# Recognising a Basic Strand and a Greasy Pocket: A Minibinder on a Rice LRR-Domain Protein

The target is the disease resistance R13L4/SHOC-2-like LRR domain-containing protein from Oryza; the sequence shown may be one domain of it.

Target sequence: MGSCFSTQRLRKLIIGKTLSRVPEWMSIFDNLTNLQLCISRMEQSDINILKGIDSLIFLRLVFTGHAPHGRIVIDNRGFQALKELYLLCFVPGIWPVFEPGAMQELQKYHLTFKLLKVHCSSGVLDFGLQHLSSLQHMSAIIVPSGATSEDTFAAEDAIRSATIFETLVSLESFEPMRNIVLPP

Starting binder, a minibinder of 67 residues: MREARRYEIGGISIVRYPNHDDPVSEDDREADLSLATEIYRFLAALPPDITATVETELNTFILRPAQ

Here is the predicted structure of the unmutated complex.
Amino acid sequence: MGSCFSTQRLRKLIIGKTLSRVPEWMSIFDNLTNLQLCISRMEQSDINILKGIDSLIFLRLVFTGHAPHGRIVIDNRGFQALKELYLLCFVPGIWPVFEPGAMQELQKYHLTFKLLKVHCSSGVLDFGLQHLSSLQHMSAIIVPSGATSEDTFAAEDAIRSATIFETLVSLESFEPMRNIVLPP
Amino acid sequence: MREARRYEIGGISIVRYPNHDDPVSEDDREADLSLATEIYRFLAALPPDITATVETELNTFILRPAQ
């Protein structure tokens, strides 16, 4: 007797509320291609759960709330079919770093992140973008969080320098100000 | 325009949109509906008052708590 449902039928899943962690059962969907989640207590082990979704082509992931206890790293395991990654990192100074061999099929990457002054001090901003060998489009929104406009220009330059020359790069940075209001 | 169908199952309000204009067999509809409701039940063991979108090849479901 099989279950009441077939996990193989699922193609897209969008969860419209913030979860604390990635559900451990996410990897049971063999044919899931599109996933959208918002996570408020993200840790490296949540990335490890998502790596178990071998069929994933599109991932939109929002990091909010609490900072992870360590760095978020994307290594050469998992995400073998992923074409598009959309990351919104609203925890200040937190973003994933790609290791060699990571996401070798990735064509489109968006990163929104909050830039801290401490990450600008020694000129060491590491995203690992040079490892994304198939990347065709890179976009970023840089939100300064204590960083100056010179710091945000340096972050933009780091992103452009790390992407391969065939990659189309679209960057936006907010000016450091008390109220963030975008002009029309 | 593809017509939406509405269901209320075990405290779950569900709107189903066919992804294609072709008729969907009763067996496929029931299998897709069962899948969507079971996913929502797994999610509802988490924080309450969630909405979810579940898509199969044949159907798109929008699920939320029933009124």

Every structure described here is a computed model, and every verdict on binding is a prediction drawn from such models, not a laboratory measurement.

## 1. E38A + P48G

The starting design is the first parent sequence. Binder residue E38 lies on helix 1 and rests against the target's F5. P48 is in the loop after that helix, where its backbone hydrogen-bonds to the target's K17. This round replaces the glutamate with alanine and the proline with glycine.

The E38A + P48G variant is predicted to be better able to bind the target, and both substitutions are carried forward. A38 still rests against F5. G48 is only loosely near K17, but the neighbouring P47 now makes a backbone hydrogen bond to that lysine. A small, uncharged side chain probably suits the aromatic F5 better than a charged one does, though the two changes were not separated.

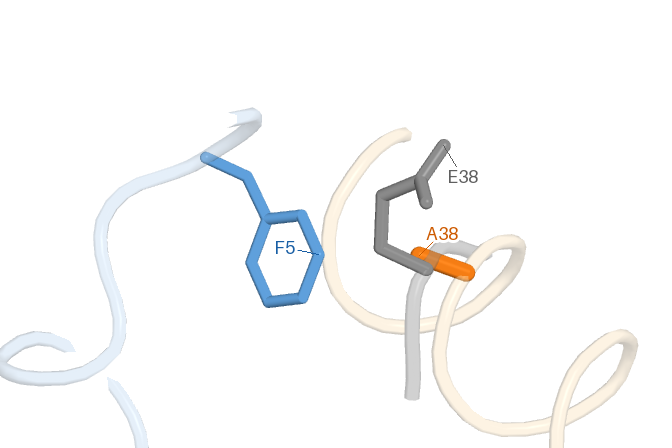
Close-up of E38A beside F5 of the target, with the old side chain gray, the new one orange and the target residue blue. These views use one predicted model apiece and draw its polar contacts as dashes; the text follows the consensus of the predictions, so the two can differ.

## 2. L43R + V54L

L43, near the end of helix 1, packs against the target's I15 and W25, and its backbone hydrogen-bonds to K17. V54, on strand 3 of the binder, packs against the target's L10. The round puts arginine at 43 and leucine at 54.

If the parent sequence is edited by L43R + V54L, the prediction is that it will bind the target far less strongly, so the parent stays as it was. R43 holds no steady contact with the target. L54 keeps L10 and adds L13, while the binder's L35 gains S6 but loses F5. The likely reason is that a charged arginine is poorly suited to the greasy surface of I15 and W25; the extra contact at 54 does not make up for the loss.

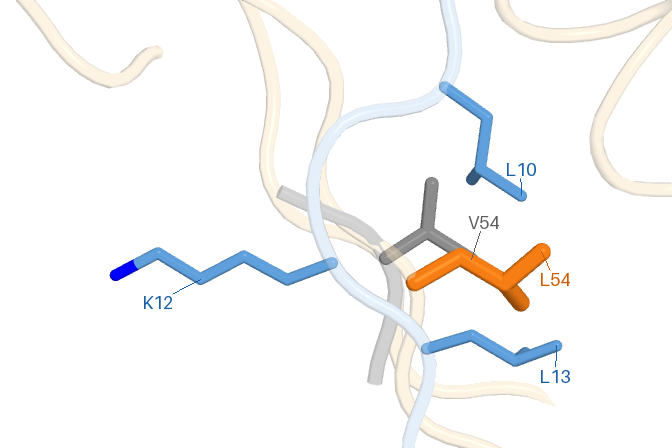
Close-up of V54L, with L10, K12 and L13 of the target.

## 3. D32R + T51N

D32 sits on helix 1 and forms a salt bridge with the target's R9. T51 is in the loop leading into strand 3, paired backbone to backbone with the target's G16. Here the aspartate becomes arginine and the threonine becomes asparagine.

On a first reading, D32R + T51N seems to hurt predicted binding badly, and neither substitution is kept. The model no longer places the binder with any confidence, so its new contacts cannot be read. An inference from charge is still possible: arginine at 32 would set positive against positive at R9, where an attraction used to be. What T51N contributes remains unknown.

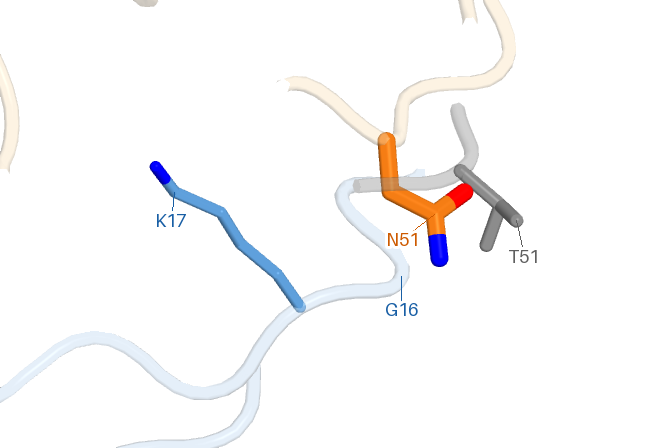
Close-up of T51N, with G16 and K17 of the target.

## 4. A31G + A38E + E55R

Two of these positions are on helix 1: A31 packs on the target's R9, and A38 on F5. The third, E55, is on strand 3, where it pairs through its backbone with the target's R11 and K12 and lies against K12. The substitutions are glycine at 31, glutamate at 38 and arginine at 55.

The predicted binding of the A31G + A38E + E55R variant falls far below that of the parent sequence, which is retained. Again no trustworthy placement emerges, and the three effects cannot be told apart. Arginine at 55 would bring a positive charge to a stretch of target that already carries R11 and K12, so repulsion is a plausible contributor.

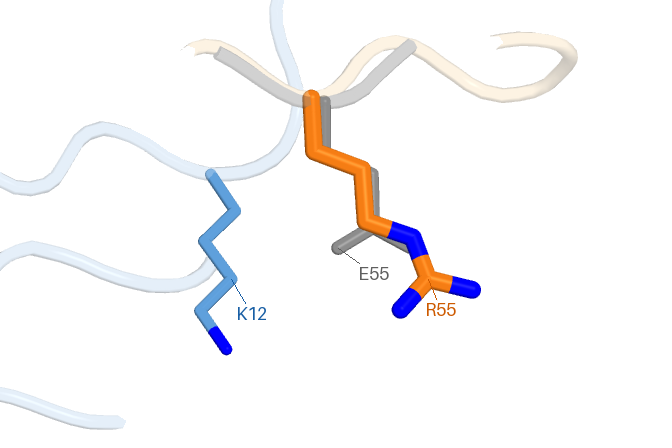
Close-up of E55R, with K12 of the target.

## 5. R5T + T53I + E57A

R5, on the binder's first strand, has no steady contact with the target. T53, on strand 3, pairs backbone to backbone with the target's I14 and packs against it. E57, in the loop beyond, forms a salt bridge with the target's R11. They become threonine, isoleucine and alanine.

The R5T + T53I + E57A variant is thought to be better able to bind the target, and all three changes enter the parent sequence. I53 keeps both the backbone pairing and the packing on I14. A57 merely sits near R9 and R11, so the salt bridge is gone. Elsewhere, the side chain of S34 now hydrogen-bonds to the backbone of the target's C4, and F42 reaches P23. The larger, greasier isoleucine is probably a better match for I14, but the gain belongs to the trio as a whole.

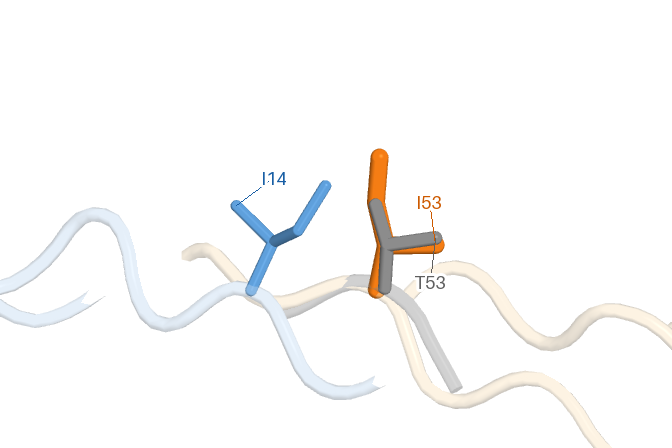
Close-up of T53I, with I14 of the target.

## 6. A52N + I53V

Both residues lie on strand 3. A52 is close to the target's I14, I15 and G16 without gripping any of them; I53 pairs with I14 and packs on it. The round introduces asparagine at 52 and valine at 53.

If the parent sequence is edited by A52N + I53V, it is expected to bind the target far less strongly, and it therefore carries on unedited. The binder's position is no longer predicted with confidence. Valine is a modest trim of isoleucine, whereas asparagine brings a larger, polar side chain close to two isoleucines. Either could matter, and the contacts do not settle which.

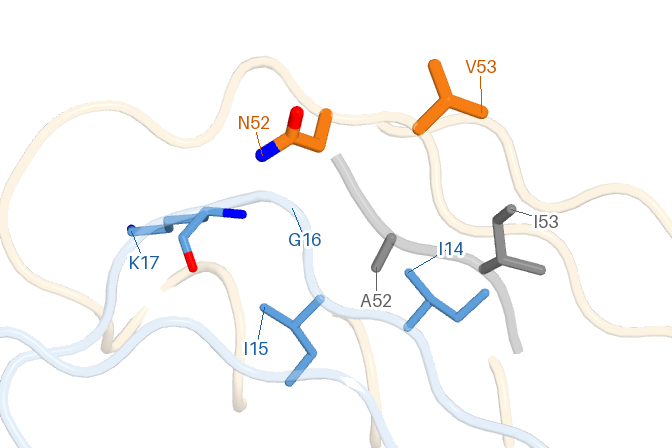
Close-up of A52N + I53V, the variant laid onto the earlier design's pose, with I14, I15, G16 and K17 of the target.

## 7. F42Y + G48M

F42, on helix 1, packs against the target's P23 and W25. G48, in the following loop, hydrogen-bonds through its backbone to K17. Tyrosine replaces the first and methionine the second.

At first sight F42Y + G48M seems to hurt binding, and the predicted loss is large; the parent sequence is unchanged. The binder shifts on the target, leaving both Y42 and M48 without steady contacts. S34 loses its hydrogen bond to C4, A38 its packing on F5, and I39 its packing on L13. Methionine is far bulkier than glycine and may disturb the loop, but the model does not show which substitution sets off the shift.

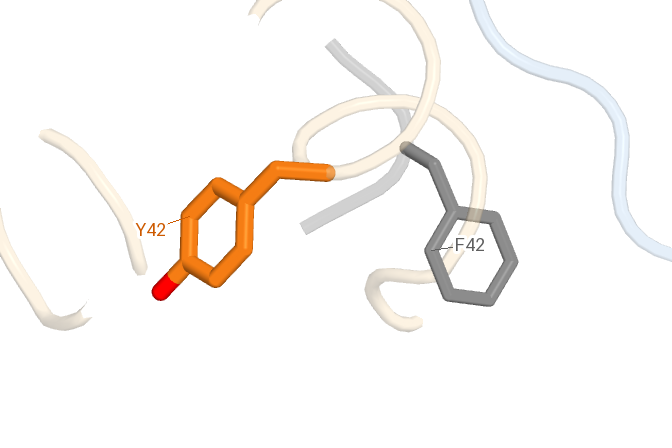
Close-up of F42Y, with the old binder laid onto the new pose; no target residue is close enough to be drawn.

## 8. L43N + L46P

L43 packs on the target's I15 and hydrogen-bonds to K17 through its backbone. L46, in the loop just past helix 1, makes a backbone hydrogen bond to the same lysine. The substitutions are asparagine at 43 and proline at 46.

The L43N + L46P variant's predicted binding falls far short of the parent sequence, which is kept. N43 touches I15 and W25 and retains its backbone bond, but P46 is only near K17, and P47 and G48 lose their own backbone bonds to it. F42 also leaves P23. New packing by I39 on F29 and by I50 on K17 does not offset this. Polar asparagine is probably a weaker partner for I15 and W25 than leucine, though the loosened loop may weigh as much.

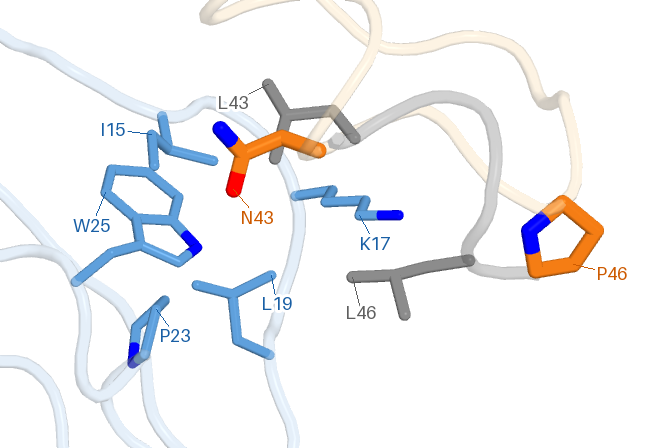
Close-up of L43N + L46P, with I15, K17, L19, P23 and W25 of the target.

## 9. F42H + A57L

F42 packs on the target's P23 and W25 from helix 1. A57, in the loop after strand 3, lies near R9 and R11 without firm contact. Histidine goes in at 42 and leucine at 57.

The F42H + A57L variant is thought to be far less able to bind the target, and the parent sequence stands. No confident arrangement is predicted, so the contacts offer no explanation. One possibility is that leucine is simply too bulky for a spot where alanine sits lightly; the part played by histidine is open.

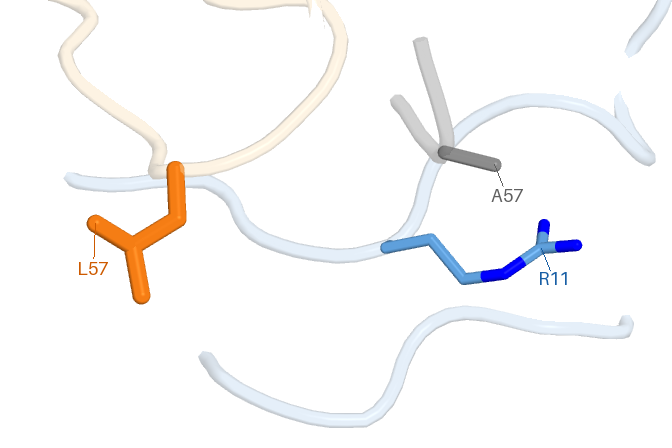
Close-up of A57L, the variant laid onto the earlier design's pose, with R11 of the target.

## 10. D28N + D49P + A57G

D28, on helix 1, meets the target's R9 twice, through a backbone hydrogen bond and a salt bridge. D49 is a loop residue near K17, and A57 a loop residue near R9 and R11. They change to asparagine, proline and glycine.

If the parent sequence is edited by D28N + D49P + A57G, it is predicted to bind the target about as strongly as before. With no gain to keep, the changes are not carried forward. N28 still hydrogen-bonds to R9 but has no charge for a salt bridge, while P49 and G57 stay as loosely placed as the residues they replace. The surviving hydrogen bond may explain why so little changes.

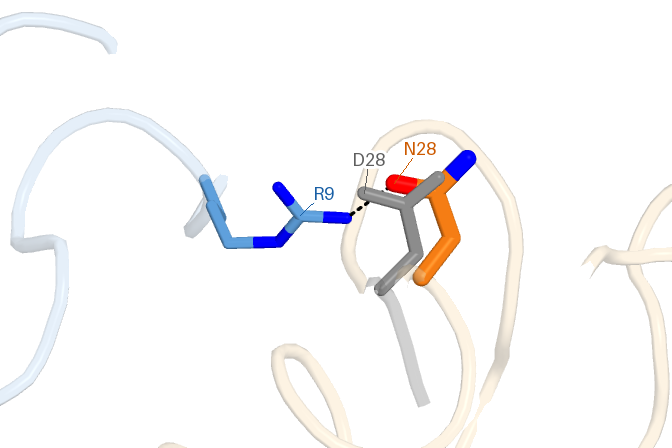
Close-up of D28N, with R9 of the target.

## 11. F42R + I50V

F42 again starts out against the target's P23 and W25. I50, in the loop before strand 3, has no steady contact. Arginine takes the first position and valine the second.

By this prediction F42R + I50V seems to help binding, and both substitutions join the parent sequence. R42 gives up P23 but stays packed on W25, and V50 now packs on K17. I39 gains F29, and L43 gains W25. Arginine's long side chain can lie against an aromatic ring, which may be why it serves well beside W25; the share owed to I50V is not isolated.

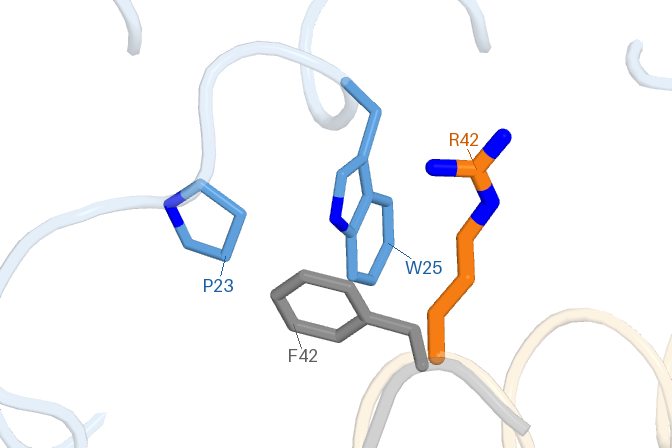
Close-up of F42R, with P23 and W25 of the target.

## 12. I39L + L43D

I39, on helix 1, packs on the target's L10 and F29. L43, one turn further along, packs on I15 and W25 and hydrogen-bonds to K17 through its backbone. The round swaps in leucine at 39 and aspartate at 43.

The I39L + L43D variant's predicted binding is far poorer than that of the parent sequence, which remains in place. L39 keeps its partners and adds W25. D43 touches only W25, losing both I15 and the bond to K17. L46, P47 and G48 lose their backbone bonds to K17 as well, although L46 now packs on it. A negative charge is likely out of place against I15 and W25.

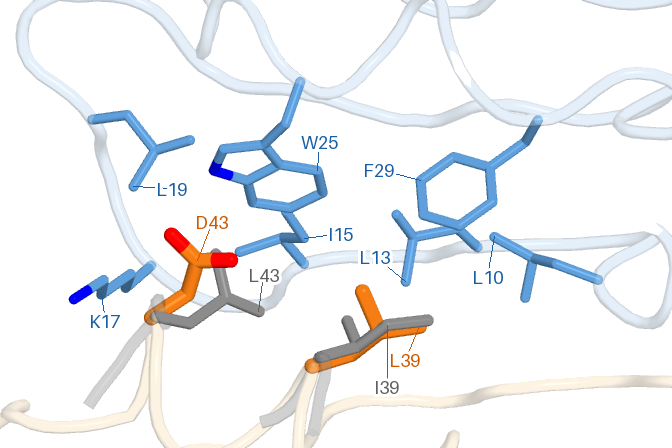
Close-up of I39L + L43D, with L10, L13, I15, K17, L19, W25 and F29 of the target.

## 13. R42I + L43E

These neighbours sit near the end of helix 1. R42 packs on the target's W25; L43 packs on I15 and W25, with its backbone bonded to K17. They become isoleucine and glutamate.

The R42I + L43E variant is thought to be far less able to bind the target, so neither change is kept. I42 holds W25 and adds M1, but E43 retains only I15. The backbone bonds from L46 and G48 to K17 disappear, with L46 packing on the lysine instead. Glutamate's charge is probably a poor fit beside I15 and W25, while the effect of isoleucine cannot be separated.

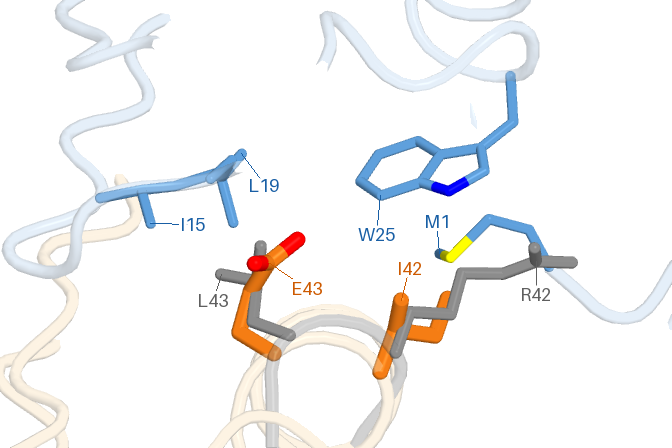
Close-up of R42I + L43E, with M1, I15, L19 and W25 of the target.

## 14. L43Y + L46M + A57M

L43 has the same contacts with I15, W25 and K17. L46 bonds to K17 through its backbone, and A57 sits loosely near R9 and R11. Tyrosine, methionine and methionine replace them.

If the parent sequence is edited by L43Y + L46M + A57M, it is predicted to bind the target far less strongly, and it is left as it was. Y43 packs only on P23. M46 packs on K17 without the backbone bond, and M57 packs on R11. L35 gains S6, but A38 loses F5 and G48 loses its bond to K17. Tyrosine is probably too large for leucine's place between I15 and W25, though the triple change leaves room for other causes.

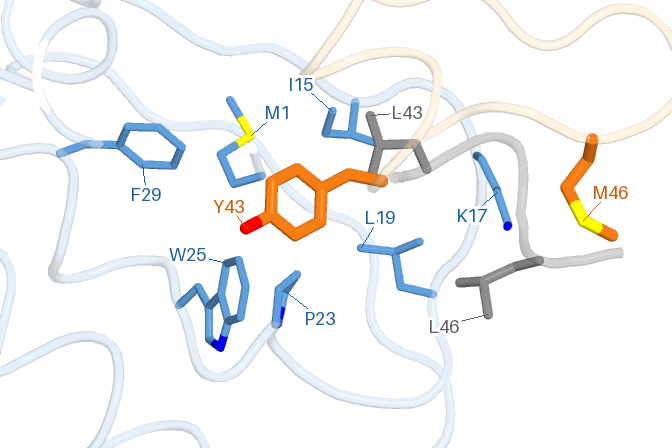
Close-up of L43Y + L46M, with M1, I15, K17, L19, P23, W25 and F29 of the target.

## 15. L35M + R42V + L43K

All three residues are on helix 1. L35 packs on the target's F5, R9 and L10, R42 on W25, and L43 on I15 and W25, with its backbone bond to K17. Methionine, valine and lysine take their places.

Taken together, L35M + R42V + L43K seems to hurt predicted binding severely, and the parent sequence is retained. M35 keeps all three of its partners, and V42 touches M1 as well as W25. K43 holds only I15. Backbone bonds to R9 from D28, and to K17 from L46 and G48, are lost. Lysine's positive charge is a likely misfit in this greasy spot.

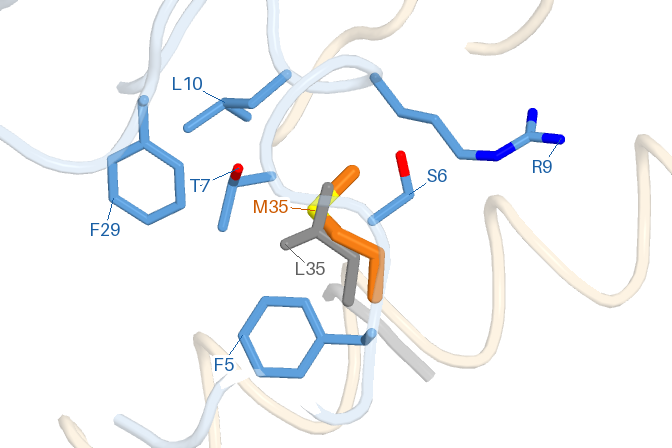
Close-up of L35M, with F5, S6, T7, R9, L10 and F29 of the target.

## 16. D32W + I53Y

D32, on helix 1, forms its salt bridge with the target's R9. I53, on strand 3, pairs with I14 through its backbone and packs on it. Tryptophan replaces the aspartate and tyrosine the isoleucine.

The D32W + I53Y variant's predicted binding drops far below the parent sequence, which is unchanged. The model gives no dependable placement from which to read contacts. Tryptophan has no negative charge to offer R9, which may be part of the loss; the effect of tyrosine at 53 is unresolved.

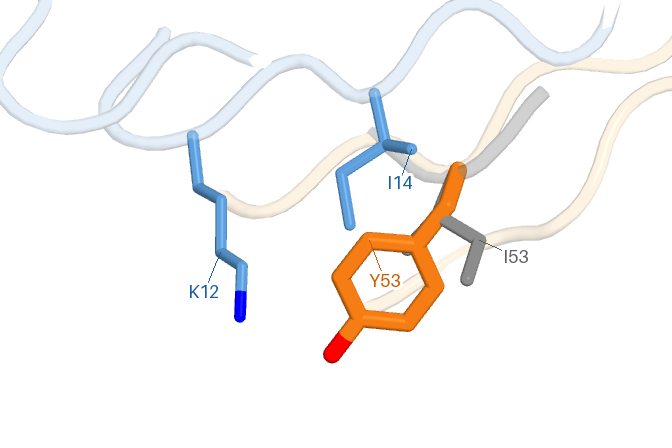
Close-up of I53Y, with K12 and I14 of the target.

## The final design

The overall best is the parent sequence established by F42R + I50V. It differs from the start by R5T, E38A, F42R, P48G, I50V, T53I and E57A, and is predicted to bind far better than the starting design.

Final binder sequence: MREATRYEIGGISIVRYPNHDDPVSEDDREADLSLATAIYRRLAALPGDVTAIVETALNTFILRPAQ

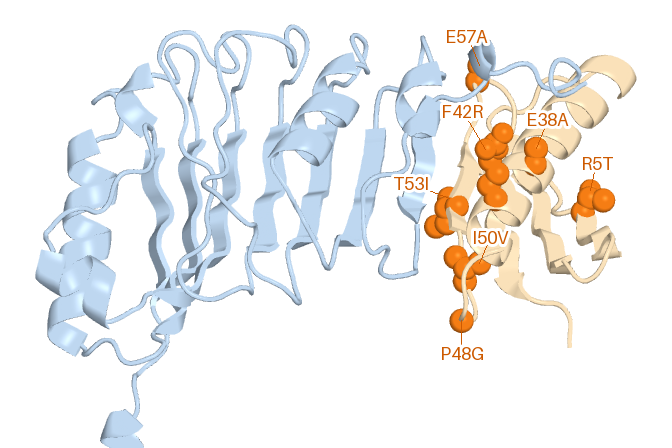
The whole final complex, target pale blue and binder pale orange, with side chains that differ from the start shown as orange spheres.

## What this target wants from a binder

The predictions favor a helix that is acidic at one end and greasy towards the other. Near its start, D28 and D32 answer the target's R9. Arginine or tryptophan at 32 coincides with a large predicted loss, each time beside another change; asparagine at 28 appears tolerable in the one combination that contains it.

Further along, position 38 favors a small, uncharged residue against F5, and L35 and I39 supply greasy contacts around L10. Position 43 gives the most consistent signal: leucine suits I15 and W25, and arginine, asparagine, aspartate, glutamate, tyrosine and lysine all accompany large predicted losses. None was examined alone, but the pattern advises against charge, polarity or extra bulk there. Next door at 42, arginine against W25 is the favored choice. Phenylalanine served in earlier parents, while tyrosine, histidine, isoleucine and valine appear only in losing combinations.

The loop from 46 to 48 offers its backbone to K17, and the predictions favor leaving it undisturbed, with glycine at 48. On strand 3, isoleucine at 53 suits I14, and glutamate at 55 suits the basic pair R11 and K12. Position 57 seems to want something small: alanine and glycine are accepted, whereas leucine and methionine occur only in variants predicted to do far worse. Above all, the models caution against placing positive charge opposite R9, R11 and K12, or any charge against I15 and W25 at position 43.